# Sequence changes in a nanobody designed against a YolD-like protein

The target was a YolD-like protein from Marininema.

Target sequence: MSKTTYELVFDQRLQIRKPLLHVDYEELSLEEQEQFEWLCQEICAEIPPRIQELEAIYMKSFEVLYFAEDDATFFQLTTEMNELSCLIADLNVLFLHIEGKFIQTSVHA

Starting nanobody, numbered sequentially rather than by an antibody scheme: EVQLVESGGGLVQAGESLRLSCAASGSIASAEIAGWYRQPPGKQREGVAAIANDGRLMYAESVKGRFAISKANAKNTVYLQMNSLRPEDTAVYYCKVLYGGVFYWGQGTQVTVSS

A model of the two together, with the target as the first chain:
């Protein structure tokens, strides 16, 4: 780890990249700080479309379970909905963490 | 066994509002989904609105923007607020709740909307 100051780590469960600092943010050069913030902004931009994808699957399962009057696979559908709810909650937490910790108002705004 | 008791139905004029209540004998907070079906005269039952345990909502297209579902876990009650009622909303309204993979139905409450 002695050769990198930060990296992006892919989270297989959430299907999103996570930023990881190897040093304190203040130890980054100004150029590194801008690049890191830009990467964090890209990650935050990827999260809402990912949530939309999961919400669409959730709402389809919800429709099938409650409205389609098809009682096959009820346990499978409720299990899927619970997992999707957890994934969406965790993505929201990740978004707020990255935005609140690593993203500031743009110096050009 | 979960028992569901609907109330709040009645006769109203088109354009008016009604609020239906469904009191549950089991914990409504533990239900995977709670919601409402209706059976119009001479027709099959149809879904109206549902609320999932995590708060996500679904509505039939014919009631979107006019009806609102909610639940009060402390009161063990599911509500259906029905605004801008139309004669075609005339039906017996049933509470329908999913508990542990099993659906339970209430006895129904009549809603009649006159023109």
């Amino acid at each position: 780890m002695s050769k990198t100051t930060y990296e992006l780590v892919f989270d297989q469960r959430l299907q999103i990249r996570k930023p990881l600092l190897h040093v304190d943010y203040e130890e980054l050069s100004l150029e590194e700080q801008e690049q890191f913030e830009w990467l964090c902004q890209e990650i935050c931009a990827e999260i809402p479309p990912r949530i939309q994808e999961l919400e669409a699957i959730y709402m389809k399962s919800f429709e099938v379970l409650y409205f389609a009057e098809d009682d096959a696979t009820f346990f499978q559908l409720t299990t899927e909905m619970n997992e999707l709810s957890c994934l969406i909650a965790d993505l929201n937490v990740l978004f707020l963490h990255i935005e609140g910790k690593f993203i500031q108002t743009s110096v050009h705004a | 066994e979960v028992q569901l008791v609907e109330s709040g139905g009645g006769l109203v004029q088109a354009g008016e509002s009604l609020r239906l209540s469904c009191a549950a004998s089991g914990s409504i907070a533990s239900a995977e989904i709670a919601g409402w079906y209706r059976q119009p005269p001479g027709k099959q039952r149809e879904g109206v609105a549902a609320i999932a345990n995590d708060g996500r909502l679904m509505y039939a297209e014919s009631v979107k923007g006019r009806f609102a579902i909610s639940k009060a876990n402390a009161k063990n009650t599911v509500y259906l607020q029905m605004n801008s009622l139309r004669p075609e909303d005339t039906a017996v309204y049933y509470c329908k709740v999913l508990y542990g993979g099993v659906f339970y139905w209430g006895q129904g409450t009549q809603v009649t909307v006159s023109s």

All structures and binding outcomes described here were predicted by computation, and none was measured in an experiment.

## Design 1: R56Y

Versus the template (the best design so far, here the starting nanobody), R56Y was predicted to bind far worse. In CDR2, R56 had formed a salt bridge with target E55 and lain against target Y58 and M59. The variant could not be placed reliably on the target. Losing the charge pair may have been costly in this sequence context.

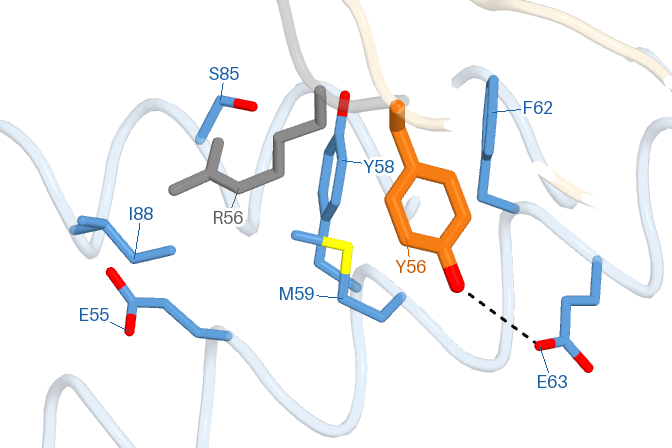
R56Y near target E55, Y58 and M59, with the old side chain gray, the new one orange and target residues blue. Throughout, dashed lines are the polar contacts of just the one model drawn; the text counts only contacts that most of the models share.

## Design 2: D54N, M58I and Y99L

Taken together, D54N, M58I and Y99L amounted to a large loss for predicted binding. In CDR2, D54 had hydrogen-bonded to target Y58 and S85, while M58 had rested on target M59, F62, E63 and F67. Y99 in CDR3 had made no stable contact. No dependable pose emerged, and the loss could not be assigned to one change.

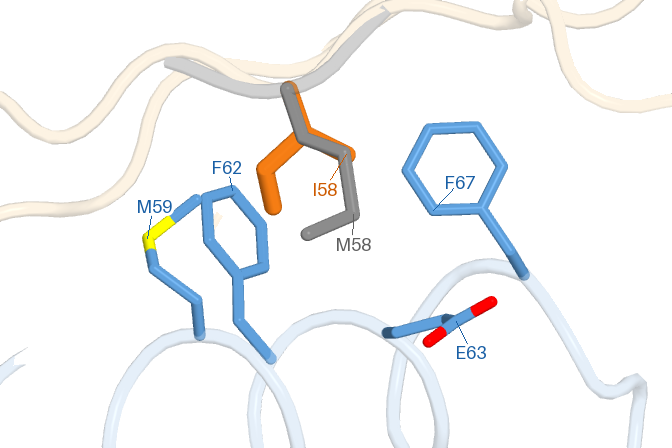
M58I superimposed on the template's pose, beside target M59, F62, E63 and F67.

## Design 3: I51E

The predicted effect of I51E on binding was a large decrease. I51 in CDR2 had only grazed target F62, so direct contacts did little to explain why the variant lacked a reliable pose. This position usually faces the nanobody core, where a charge might have disturbed the loop's support.

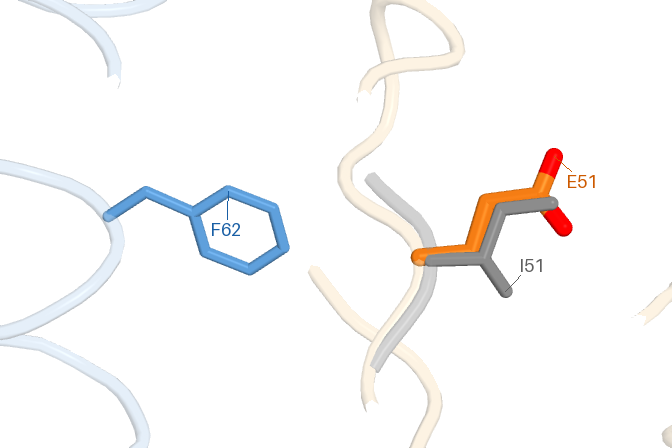
I51E superimposed on the template's pose, beside target F62.

## Design 4: G35R, A50G and L57I

With G35R, A50G and L57I included, the binder was expected to fall far short of the template. G35 in CDR1 had hydrogen-bonded through its backbone to target Y66. In CDR2, A50 had sat against target F62, Y66 and F67, whereas L57 had only brushed the target. The variant's placement was uncertain. Arginine may have crowded target Y66, although its effect was not isolated.

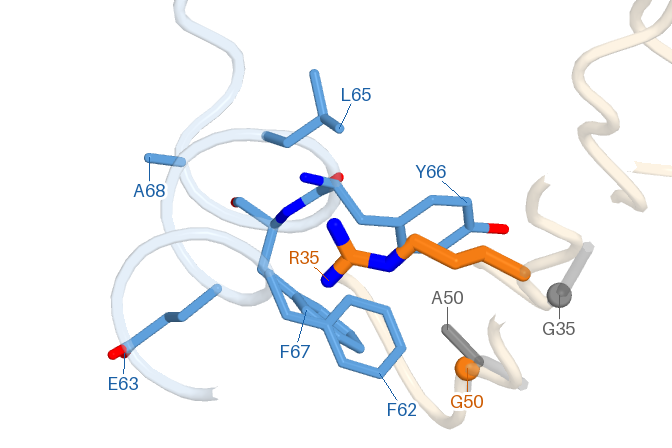
G35R and A50G superimposed on the template's pose, near target F62, Y66 and F67.

## Design 5: R56S, L57R and K96Y

Versus the template, the design with R56S, L57R and K96Y was predicted to bind worse. K96 in CDR3 had held target Y66 through hydrogen bonds and packing. The binder now adopted a different pose, in which Y96 merely grazed target F74 and T78, and neither S56 nor R57 kept a stable contact. Altering the contacts to target E55 and Y66 at once may have released the original arrangement.

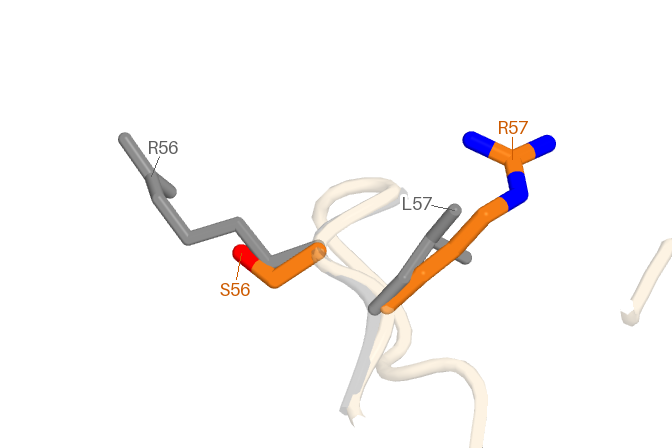
R56S and L57R, with the template superimposed on the variant's pose.

## Design 6: G100Y

G100Y was best read as a large loss for predicted binding. G100 in CDR3 had made no lasting contact with the target, yet the variant had no trustworthy pose. The contacts offered no explanation, though the loop may have needed a backbone shape that glycine adopts more easily.

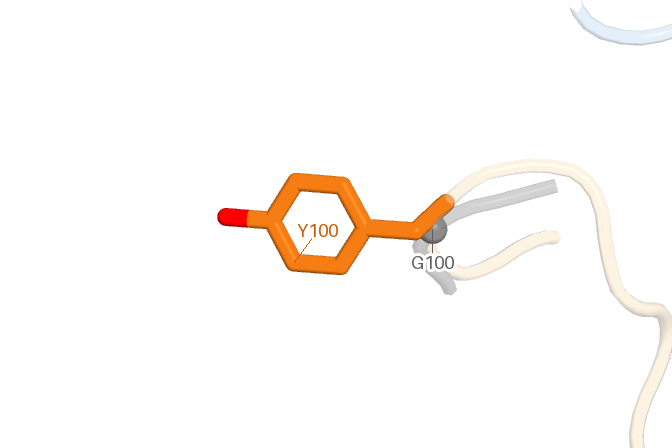
G100Y superimposed on the template's pose.

## Design 7: M58I, Y59V and F103W

For M58I, Y59V and F103W, the computed shift in binding was an increase. In CDR3, W103 kept the phenylalanine's contacts with target Y66 and F74 and also reached target L65. In CDR2, I58 exchanged target M59 for Y66 while retaining target F62, E63 and F67. V59 brushed target F67, whereas the tyrosine had made no stable contact.

Fuller coverage of this hydrophobic surface may have outweighed the loss of D54 packing on target Y58 and of one K96 hydrogen bond to target Y66. No change could be credited alone, and all three entered the template.

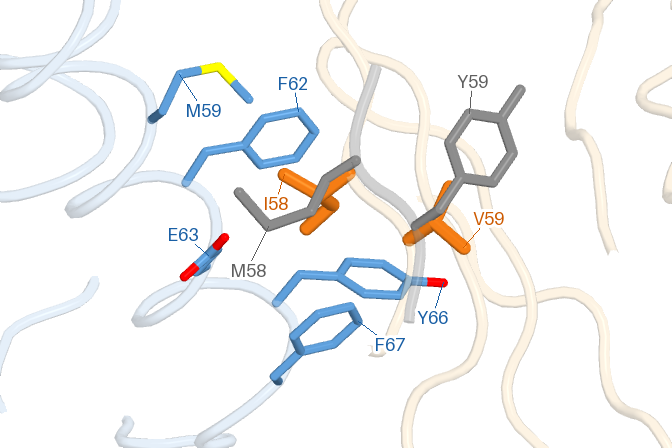
M58I and Y59V beside target M59, F62, E63, Y66 and F67.

## Design 8: D54E, I58M and W103Y

Carrying D54E, I58M and W103Y, the binder was expected to underperform the new template. E54 kept the hydrogen bond to target Y58 but not that to target S85, and M58 resumed its original contacts. Y103 hydrogen-bonded to the backbone of target L65 and lay against target E69, giving up the tryptophan's hydrophobic packing. Gains elsewhere, including binder E32 against target F74, apparently did not compensate.

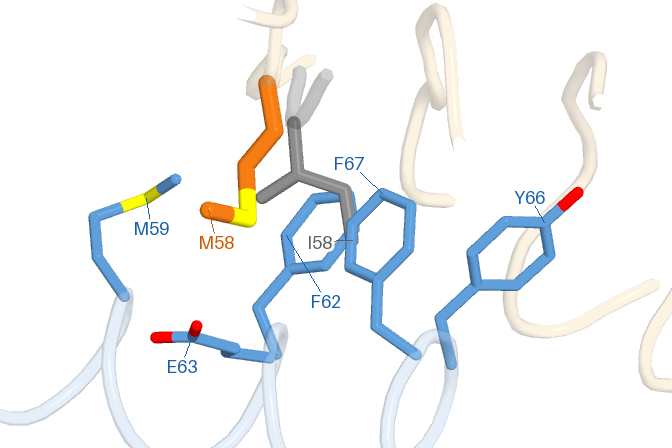
I58M beside target M59, F62, E63, Y66 and F67.

## Design 9: G101L

Versus the template, G101L was predicted to bind better. G101 in CDR3 had scarcely reached target F74, whereas leucine packed against both target F74 and T78. Binder K96 also gained a salt bridge with target E69. The added side chain probably covered nonpolar surface that glycine had left exposed. L101 was carried forward.

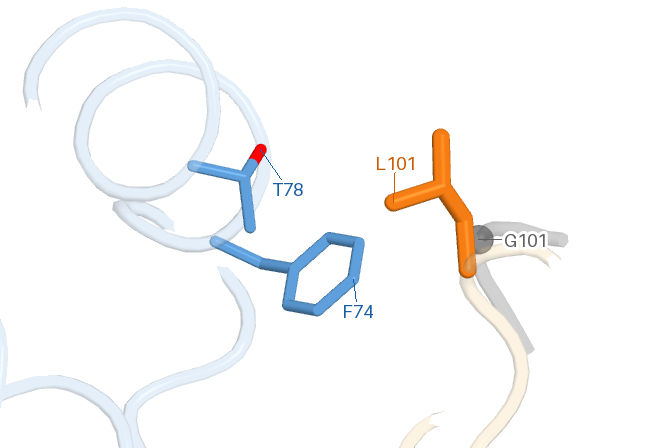
G101L beside target F74 and T78.

## Design 10: R56Y

On the updated template, R56Y again represented a large loss for predicted binding. R56 had still paired with target E55 and packed against target Y58 and M59, and its replacement left no reliable pose. The changes adopted since design 1 were evidently not enough to accommodate tyrosine.

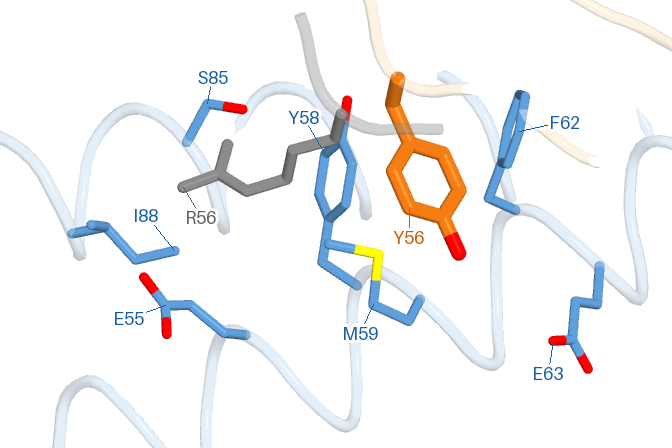
R56Y near target E55, Y58, M59 and F62.

## Design 11: D54R, L57M and L98Q

The modelled effect of D54R, L57M and L98Q on binding was a large decrease. D54 had bonded to target Y58 and S85, and L98 in CDR3 had lain against target F74. In an altered pose, R54 instead bonded to and packed against target Y66, Q98 bonded to target Y58, and M57 made no stable contact. These new hydrogen bonds seemed a poor substitute for the original fit.

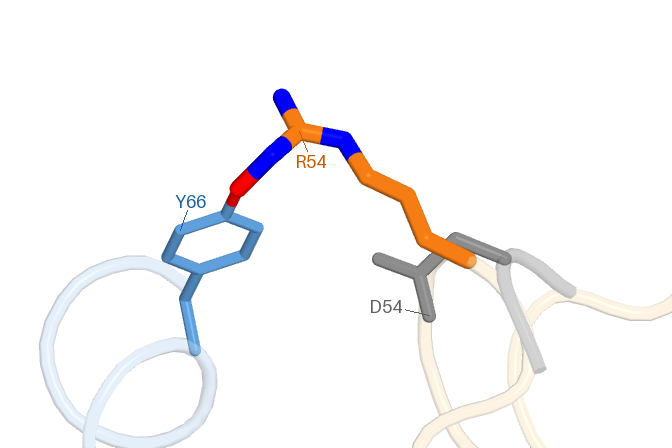
D54R beside target Y66, with the template superimposed on the variant's pose.

## Design 12: I33W, G35Y and R56G

With I33W, G35Y and R56G present, the binder was predicted to trail the template by a wide margin. I33 in CDR1 had nestled against target F62, L65 and Y66, next to the backbone bond from G35 to target Y66. No credible pose remained. Two large rings may have overfilled this region, while glycine removed the side chain that had reached target E55.

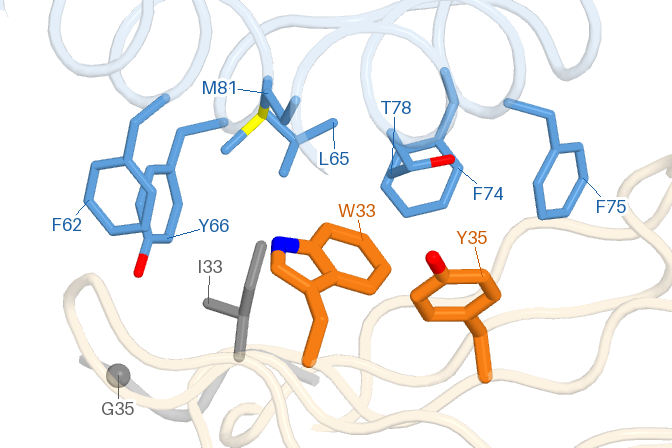
I33W and G35Y near target F62, L65, Y66 and F74.

## Design 13: L57T, V59Y and W103F

Versus the template, the combination of L57T, V59Y and W103F was predicted to bind worse. Binder positions 57 and 59 kept their glancing contacts, while F103 retained target Y66 and F74 but lost target L65. Binder Y37 gained a hydrogen bond to target E69, and L101 reached target F75. The decline despite these additions was consistent with a preference for tryptophan at 103, without proving it.

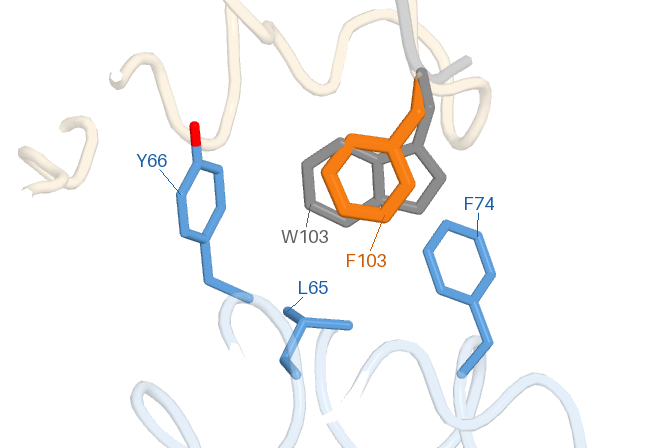
W103F beside target L65, Y66 and F74.

## Design 14: A50Y, D54N and W103L

As a set, A50Y, D54N and W103L amounted to a large loss for computed binding. A50 had fitted against target F62 and Y66, perhaps leaving too little room for tyrosine. The other changes altered the partner of target Y58 and S85 and shrank the side chain covering target L65, Y66 and F74. The pose was uncertain, and the three effects could not be separated.

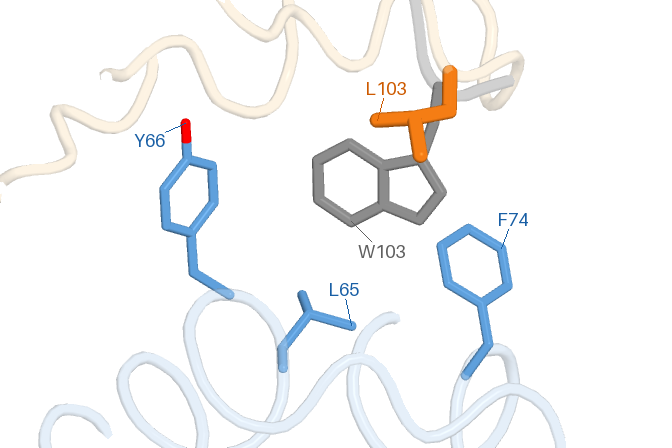
W103L superimposed on the template's pose, beside target L65, Y66 and F74.

## Design 15: R56T, L57Y and L101H

For R56T, L57Y and L101H, the predicted shift in binding was a steep decrease. R56 had paired with target E55, L57 had been peripheral, and L101 had covered target F74 and T78. The variant could not be positioned with confidence. Threonine's short reach and histidine's polarity were both plausible contributors.

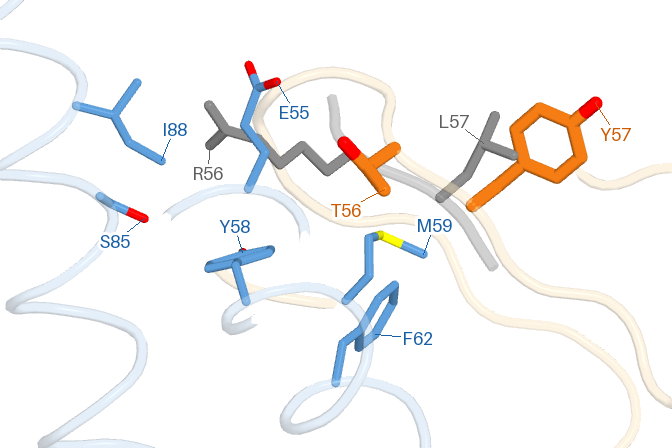
R56T and L57Y near target E55, Y58, M59 and F62.

## Design 16: A29S

With A29S included, the binder was expected to track the template closely. Neither alanine nor serine at this CDR1 position engaged the target steadily. Binder D54 lost its hydrogen bond to target S85 at no evident cost, suggesting that this bond was dispensable. The change was not carried forward.

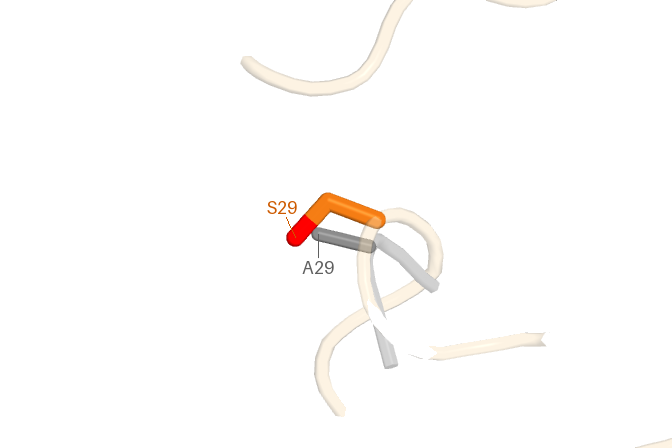
A29S in the binder.

## Design 17: R56D, I58M and W103F

Versus the template, the design with R56D, I58M and W103F was predicted to bind far worse. Aspartate put a negative charge where arginine had paired with target E55, probably causing repulsion. The other changes restored starting residues against the aromatic surface of target F62, Y66, F67 and F74, and may have added to the loss. No reliable pose was obtained.

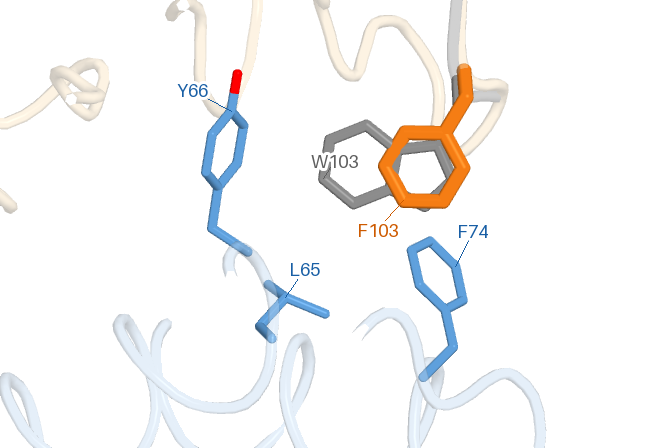
W103F superimposed on the template's pose, beside target L65, Y66 and F74.

## Design 18: A34M, A52S and R56Y

Taken together, A34M, A52S and R56Y were a gain for predicted binding. Y56 replaced the salt bridge to target E55 with a hydrogen bond and packed against target E55, Y58, M59 and F62. Nearby in CDR2, S52 kept the alanine's contact with target F62 and added a hydrogen bond to target Y58, against which D54 packed once more. In CDR1, A34 had grazed target Y66, and M34 made no stable contact.

Because R56Y alone had fared far worse on this same template, its acceptance apparently depended on A52S, A34M or both. Serine may have steadied CDR2 against the target, or methionine may have adjusted the binder's internal packing. All three changes were kept.

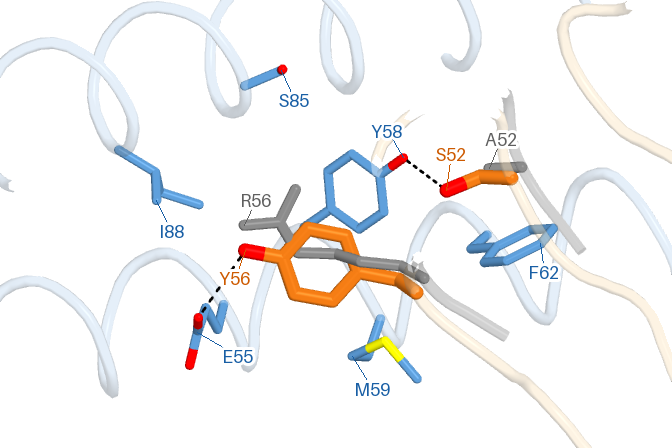
R56Y and A52S near target E55, Y58, M59 and F62.

## The final design and the target's preferences

Design 18 was the best overall, combining A34M, A52S, R56Y, M58I, Y59V, G101L and F103W. It had a confidently modelled interface and was predicted to bind far better than the starting nanobody.

Final sequence: EVQLVESGGGLVQAGESLRLSCAASGSIASAEIMGWYRQPPGKQREGVAAISNDGYLIVAESVKGRFAISKANAKNTVYLQMNSLRPEDTAVYYCKVLYGLVWYWGQGTQVTVSS

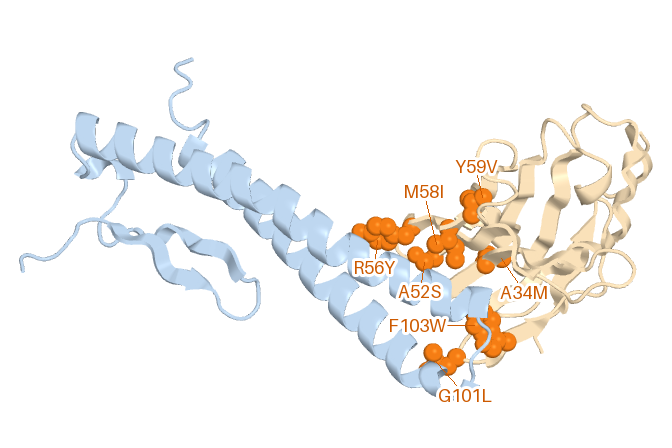
The final complex, with the target pale blue, the binder pale orange and side chains differing from the start as orange spheres.

The predictions favored a binder that enclosed target Y66 on a largely helical, aromatic surface. The backbones of binder G35, W36 and K96 hydrogen-bonded to it, while binder I33, Y37, A50, I58 and W103 packed around it. Small residues at 35 and 50 appeared to leave the necessary room. Alongside, binder K96 and framework R45 supplied positive charges for target E69.

Substantial hydrophobic side chains were favored on either side: binder I58 against target F62 and F67, and binder L98, L101 and W103 around target F74. Of these, only L101 was shown to help as a single change. Target Y58 was best served by short hydrogen-bonding side chains, binder S52 and D54. Opposite target E55, binder position 56 suited arginine, or tyrosine when accompanied by S52 and M34.

The predictions disfavored glutamate at binder position 51, tyrosine at 100 and R56Y without its companions. With less certainty, because the changes came in groups, they also argued against bulky replacements at 33, 35 and 50, short or acidic residues at 56, replacement of D54 or K96, and side chains smaller than tryptophan at 103.